The starting design is a nanobody that sits against the strands of a copper chaperone from Cyclonatronum, using all three of its binding loops, or CDRs.

The target, possibly one domain of the protein: MEDTINIRVEGMTCDGCSSRLKKQLEKHPQIQKAEVDHVNGIAMIAGEVTEAMVAEIVEATGFTYKGPDVVN

The starting binder: QVQLQESGGGLVMTGGSLRLSCAVSGRALIRYVIAWFRQAPGKEREFVSGMNWMLGTTYSADSVKDRFTISRDKTKNTVYLQMNSLKPEDTAVYYCAAAEVGYRSRTDDRNYYAYWGQGTQVTVSS

Computed backbone of the complex, before any changes:
Amino acid sequence: MEDTINIRVEGMTCDGCSSRLKKQLEKHPQIQKAEVDHVNGIAMIAGEVTEAMVAEIVEATGFTYKGPDVVN
Amino acid sequence: QVQLQESGGGLVMTGGSLRLSCAVSGRALIRYVIAWFRQAPGKEREFVSGMNWMLGTTYSADSVKDRFTISRDKTKNTVYLQMNSLKPEDTAVYYCAAAEVGYRSRTDDRNYYAYWGQGTQVTVSS
Repeated sequence: MEDTINIRVEGMTCDGCSSRLKKQLEKHPQIQKAEVDHVNGIAMIAGEVTEAMVAEIVEATGFTYKGPDVVN
Repeated sequence: QVQLQESGGGLVMTGGSLRLSCAVSGRALIRYVIAWFRQAPGKEREFVSGMNWMLGTTYSADSVKDRFTISRDKTKNTVYLQMNSLKPEDTAVYYCAAAEVGYRSRTDDRNYYAYWGQGTQVTVSS
């Protein structure tokens, strides 16, 4: 079973922002795959990941981490 | 609301192939897992294969992972199940199901899924 974190991200305004964040996330050896959607301000990250780890990468990339994208 | 419509079922000989389709409408799929389940007469509905729509990652039951492949077409909002090397025990009604992804996903648990299609019959003859 795959561990996945869904997060909210602010500050992304275009496809270039989504691509840059995806690339930075996927550089991490514990991240298997990431997809980023700037229109909805979310990212999904698969791998051996923690909230703290993904938050650091988001902030270092220049965007704002806004917490888990929880449903219910 | 998420609406699911299966198609592609039918009668096929042992060893044959079928491709099932699940057309999804009503909402953008960005936060969804789409999965196939099946139910043979007298049995409980069981997980077959599932996909995280946004990530494109897939999960399949051990009994089918060498023979069935789940895929998607983003432009058509459609998920496919390619079934090869079919056996009589694959005979069942196949259901497409959808669930919104939370912090953690449980793709093989039928109780996780809130939305279900009507089903399409697959019959594999000897």

All structures and outcomes here are computed from predicted interfaces, not measured. Numbering is sequential along each chain, not by an antibody scheme.

In CDR1, Ile30 and Arg31 lie against target Ile42, and Arg31 forms a salt bridge with target Asp69. In CDR2, Met54 and Leu55 cover the area around target Glu35 and Met44, while Thr57 and Tyr59 hydrogen-bond to target Glu2. CDR3 reaches target Ile5, Asn6, Pro68 and Val71. Each variant makes one swap in the baseline, the best design so far, and only predicted improvements carry forward.

What's the binding outcome of G102Q? No meaningful shift is predicted. Gly102 in CDR3 makes a backbone hydrogen bond to target Asn6, while glutamine finds no lasting partner. Binder Tyr103 also leaves target Pro68, yet neither loss seems costly.

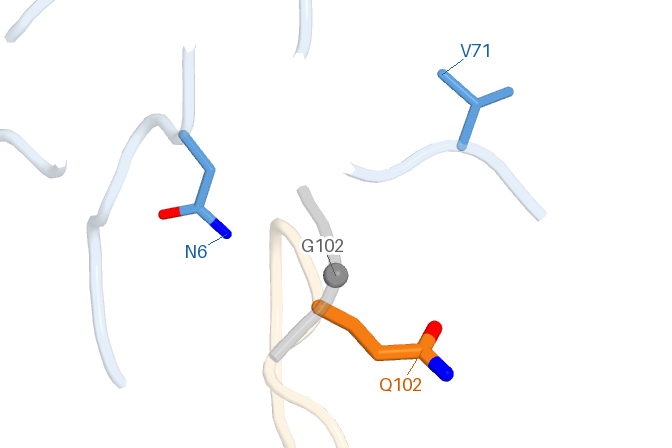
G102Q beside target Asn6 and Val71, with the old side chain gray, the new one orange and target residues blue. Throughout, dashed lines are the polar contacts of just the one model drawn; some don't hold up in repeat predictions, and the text doesn't count them.

True or false: L55Y would boost affinity. False; predicted affinity goes down. Leu55 rests against target Thr4, Ala34, Glu35 and Met44, with a backbone hydrogen bond to target Lys33. The tyrosine variant cannot be placed reliably, perhaps because its ring is too bulky here.

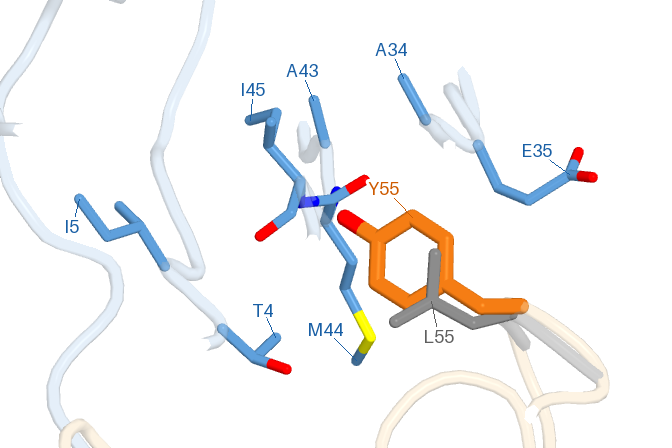
L55Y laid onto the earlier design's pose, near target Thr4, Ala34, Glu35 and Met44.

Will S105Y let the binder engage more strongly? No, about as strongly in the model. Ser105 in CDR3 only grazes target Met1. Tyrosine hydrogen-bonds to target Glu2 and leans on target Thr4, and binder Tyr103 gains a backbone bond with target Asp69, but the extra contacts bring no clear benefit.

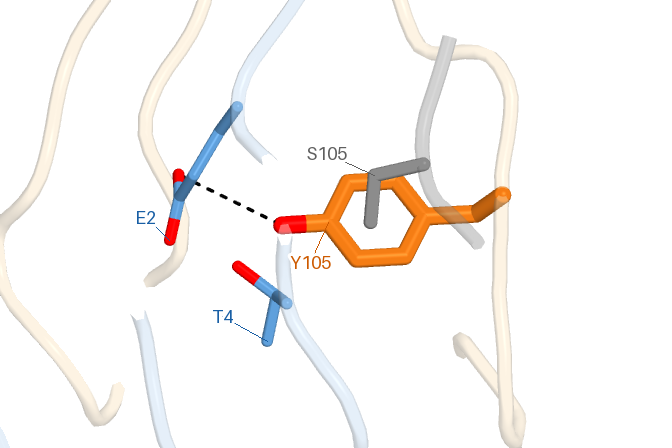
S105Y with target Glu2 and Thr4.

How does V101R look for binding? Poor; predicted binding deteriorates. Val101 in CDR3 lightly brushes target Asn6, Met44 and Val71. Arginine leaves the binder's placement uncertain, suggesting that a long, charged side chain fits this partly nonpolar spot badly.

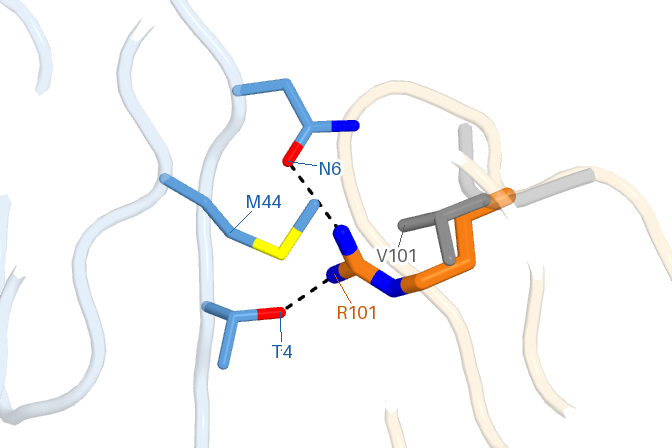
V101R near target Thr4, Asn6 and Met44.

What does V101F do to binding? Nothing appreciable, by prediction. Phenylalanine meets target Asn6 more fully than valine does, but binder Met54 loses target Glu35, Val36 and Asp37. The gain and losses may cancel.

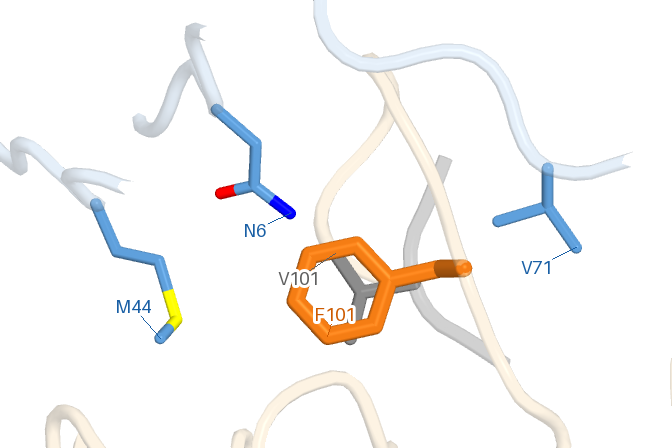
V101F with target Asn6, Met44 and Val71.

True or false: G102A would raise affinity. False; computed affinity stays level. Alanine trades glycine's backbone bond to target Asn6 for a faint touch on target Val71. As with glutamine, that bond appears dispensable.

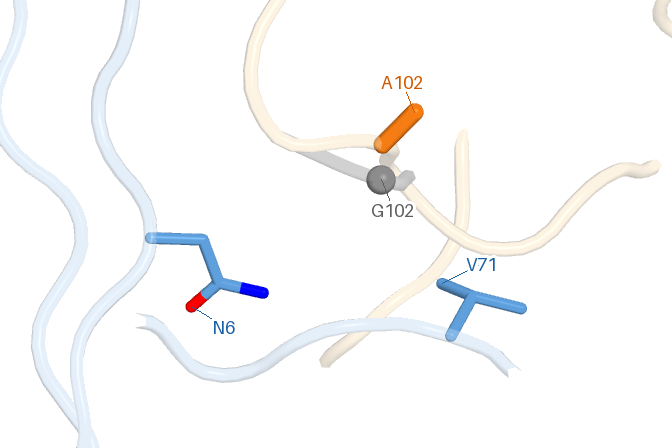
G102A beside target Asn6 and Val71.

Will Y59K make the binder hold more tightly? No, it is expected to hold about as tightly. Lysine gives up tyrosine's hydrogen bond and packing with target Glu2 and forms no steady salt bridge, despite the opposite charges. Elsewhere, binder Arg31 gains contact with target Met44.

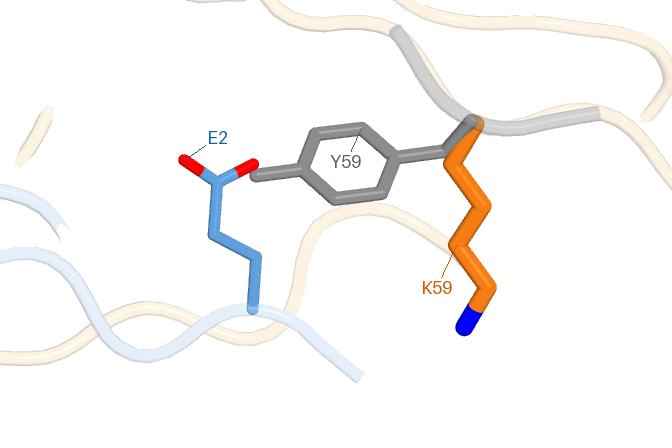
Y59K with target Glu2.

How does M54Y look for binding? Unfavorable, with weaker binding predicted. Met54 spreads across target Glu35, Val36, Asp37, Ile42 and Met44. Tyrosine yields no trustworthy arrangement, possibly because a rigid ring cannot follow this surface as flexible methionine does.

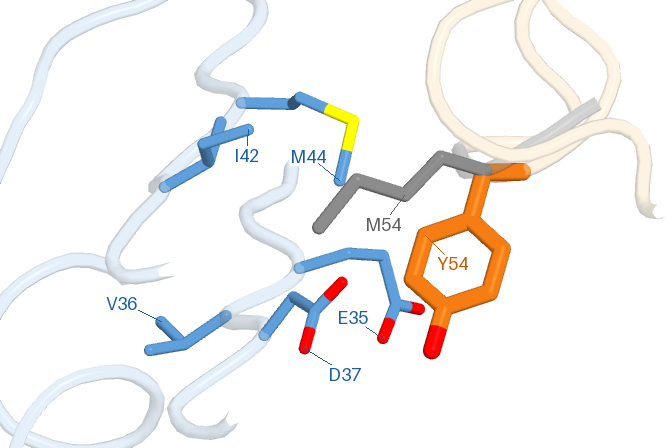
M54Y among target Glu35, Val36, Asp37, Ile42 and Met44.

What's the binding outcome of R106L? No real change in the prediction. Arg106 in CDR3 has no stable target partner and leucine merely skims target Met1, so little is lost or gained.

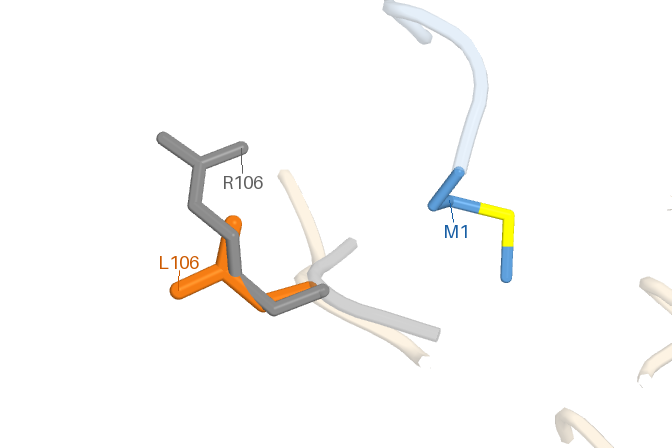
R106L near target Met1.

True or false: E100D would boost affinity. False; modelled affinity falls. Glu100 in CDR3 lies against target Val71, and with aspartate the docking becomes uncertain. The charge is unchanged, so the shorter reach or an altered loop shape may be responsible.

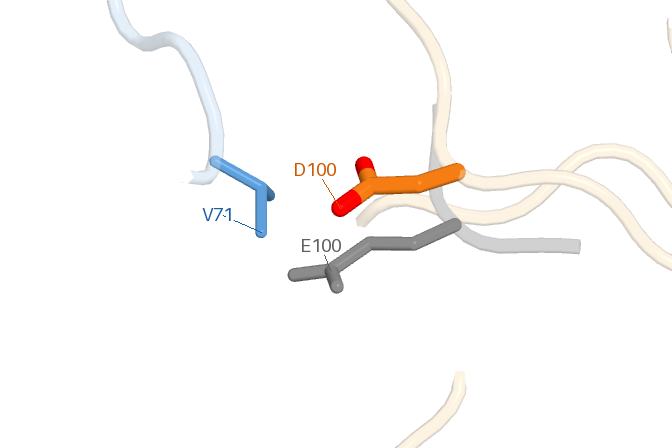
E100D beside target Val71.

Will V33D let the binder engage more strongly? Yes, more strongly by prediction, and this becomes the baseline. Neither residue at this CDR1 position steadily touches the target, so the effect seems indirect, perhaps through a shift in CDR3. Binder Val101 settles against target Asn6, and binder Gly102 and Ser105 pair backbones with target Asp69 and Thr4 respectively. Binder Thr57 loses its hydrogen bond to target Glu2.

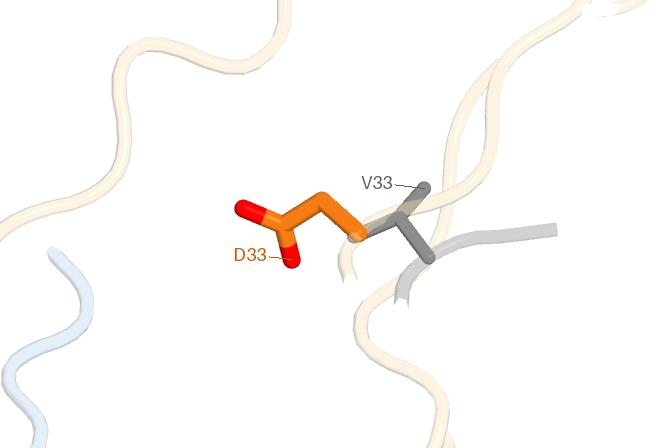
V33D, with no target residue close enough to draw.

How does N52D look for binding? Very poor; predicted binding deteriorates sharply. Asn52 in CDR2 sits just within reach of target Thr4 and Met44, and the aspartate variant has no dependable placement. The two are similar in size, so a negative charge beside nonpolar methionine is a plausible cause.

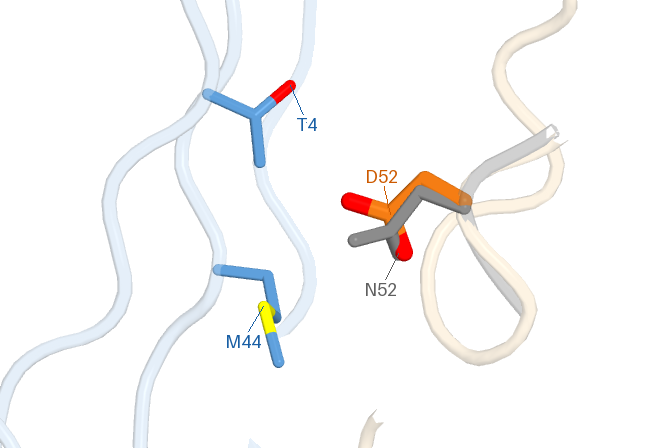
N52D laid onto the earlier design's pose, near target Thr4 and Met44.

What comes of R31Y? A large reduction in predicted binding. Arg31 contacts target Ile42 and forms a salt bridge with target Asp69. Tyrosine cannot make that bridge and brings a broad, stiff ring that may crowd the site, though the complex is too uncertain to tell.

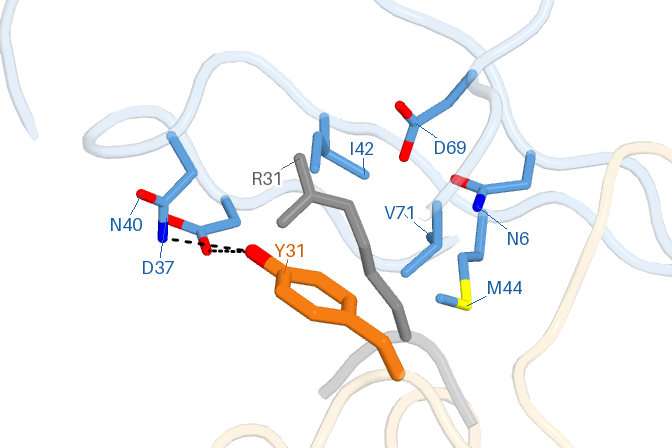
R31Y among target Asn6, Asp37, Ile42, Met44 and Asp69.

True or false: T107I would increase affinity. True, predicted affinity goes up, and the swap joins V33D in the baseline. Thr107 in CDR3 has no lasting contact, whereas isoleucine rests on target Met1, a natural nonpolar pairing. Binder Tyr59 also meets that methionine and binder Ser105 closes against target Thr4, while binder Gly102 loses its backbone bond with target Asp69.

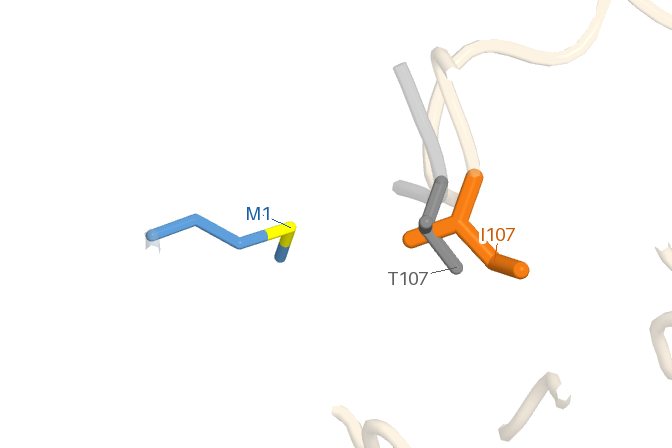
T107I with target Met1.

Will V101N strengthen engagement? No, the binder is expected to engage far less strongly. Val101 now makes a backbone hydrogen bond to target Asn6 and presses against target Met44. Asparagine, like arginine earlier, gives no reliable fit. Since phenylalanine is tolerated in the starting design, polarity seems a likelier problem than size.

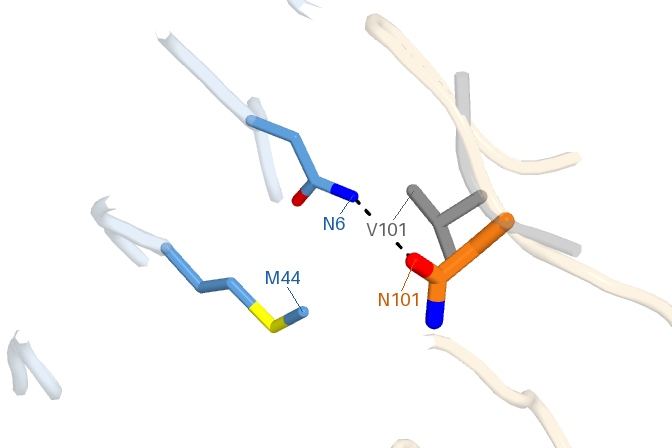
V101N beside target Asn6 and Met44.

How does R31A look for binding? Promising: predicted binding improves, and the baseline takes the swap. Arginine bridges to target Asp69 but also sits near the like charge of target Arg8. Alanine only brushes target Asn6, Ile42 and Met44. Binder Asn52 gains contact with target Met44, while binder Ile30 and Tyr59 leave target Asp37 and Met1 respectively. Relief of repulsion may help, but tyrosine also removes the charge and fares badly, so small size probably matters too.

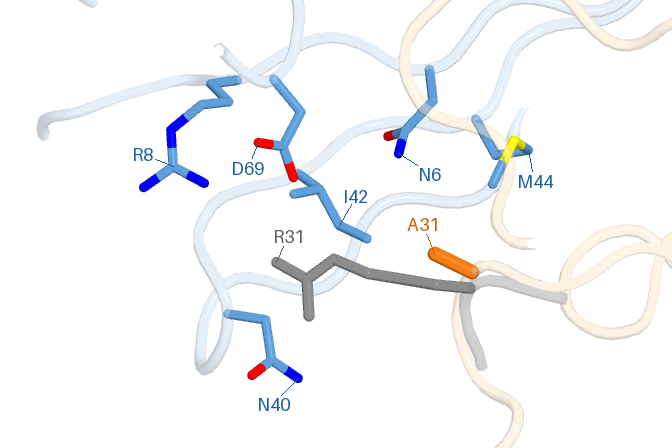
R31A among target Asn6, Arg8, Ile42, Met44 and Asp69.

What's the binding outcome of R104Y? A predicted reduction. Both side chains at this CDR3 position lie against target Ile5, but only arginine forms a salt bridge with target Asp3. Losing that charge pair probably explains the drop.

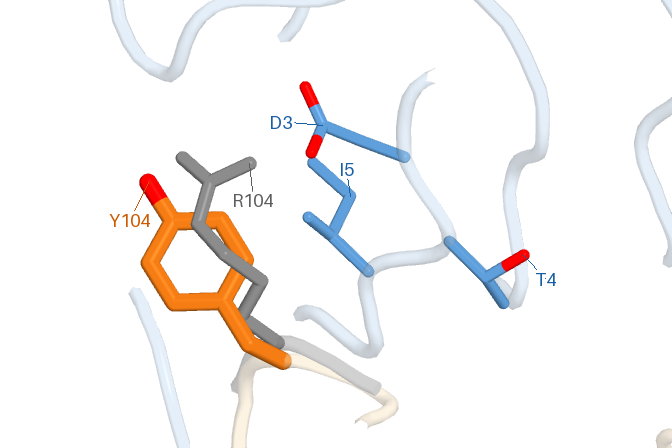
R104Y with target Asp3, Thr4 and Ile5.

True or false: M54K would boost affinity. False; computed affinity falls steeply. Met54 still spans its patch, and lysine leaves the complex poorly defined. Although target Glu35 and Asp37 are acidic, covering target Ile42 and Met44 with a charged group likely costs more than any attraction returns.

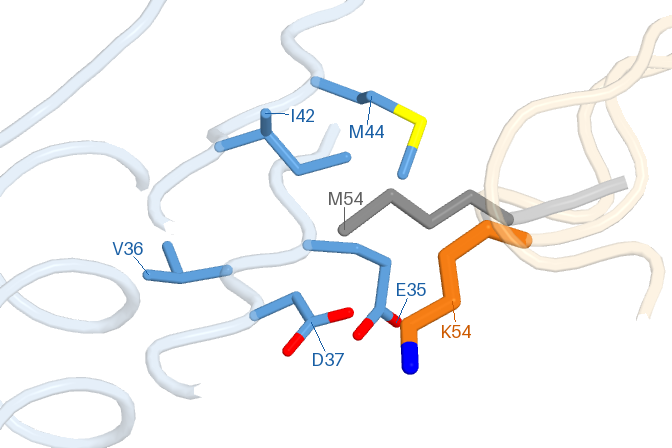
M54K among target Glu35, Val36, Asp37, Ile42 and Met44.

Will Y103G let the binder engage more strongly? No, about as strongly in the prediction. Removing this CDR3 ring gives up contacts with target Ile5, Ile7 and Pro68, but the backbone pairing with target Asn6 survives. The main chain may be what counts here.

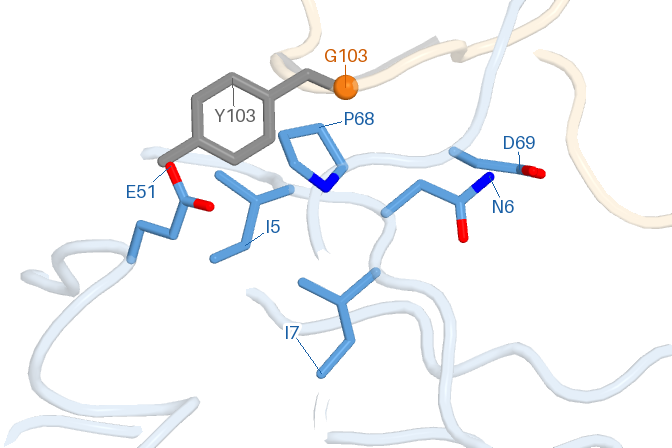
Y103G near target Ile5, Asn6, Ile7 and Pro68.

The best design overall carries R31A/V33D/T107I. It is predicted to bind far better than the start, with moderate confidence in its modelled interface.

Its sequence: QVQLQESGGGLVMTGGSLRLSCAVSGRALIAYDIAWFRQAPGKEREFVSGMNWMLGTTYSADSVKDRFTISRDKTKNTVYLQMNSLKPEDTAVYYCAAAEVGYRSRIDDRNYYAYWGQGTQVTVSS

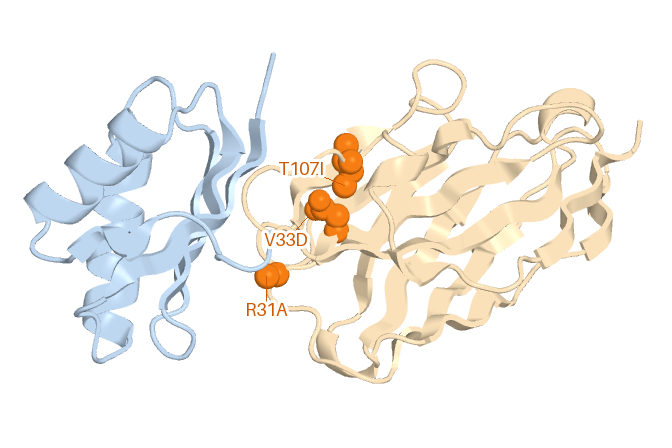
The whole final complex, with the target pale blue, the binder pale orange and the side chains changed by R31A/V33D/T107I as orange spheres.

So what does this target want from a binder? The predictions favor nonpolar cover around target Met44, supplied by binder Met54, Leu55 and Val101, with neutral Asn52 alongside. They also favor a CDR3 whose backbone pairs with the target, through binder Gly102, Tyr103 and Ser105 to target Asp69, Asn6 and Thr4 respectively, and a positive binder Arg104 facing target Asp3.

Around that core, the binder is predicted to benefit from a small alanine at 31, an aspartate at 33 that seems to act indirectly, and an isoleucine at 107, although its contact with target Met1 is not among the final design's steady ones. Binder positions 59, 102, 103, 105 and 106 tolerate the swaps tried. The predictions argue against tyrosine at binder positions 31, 54, 55 or 104, aspartate at 52, lysine at 54, polar or charged side chains at 101, and shortening Glu100.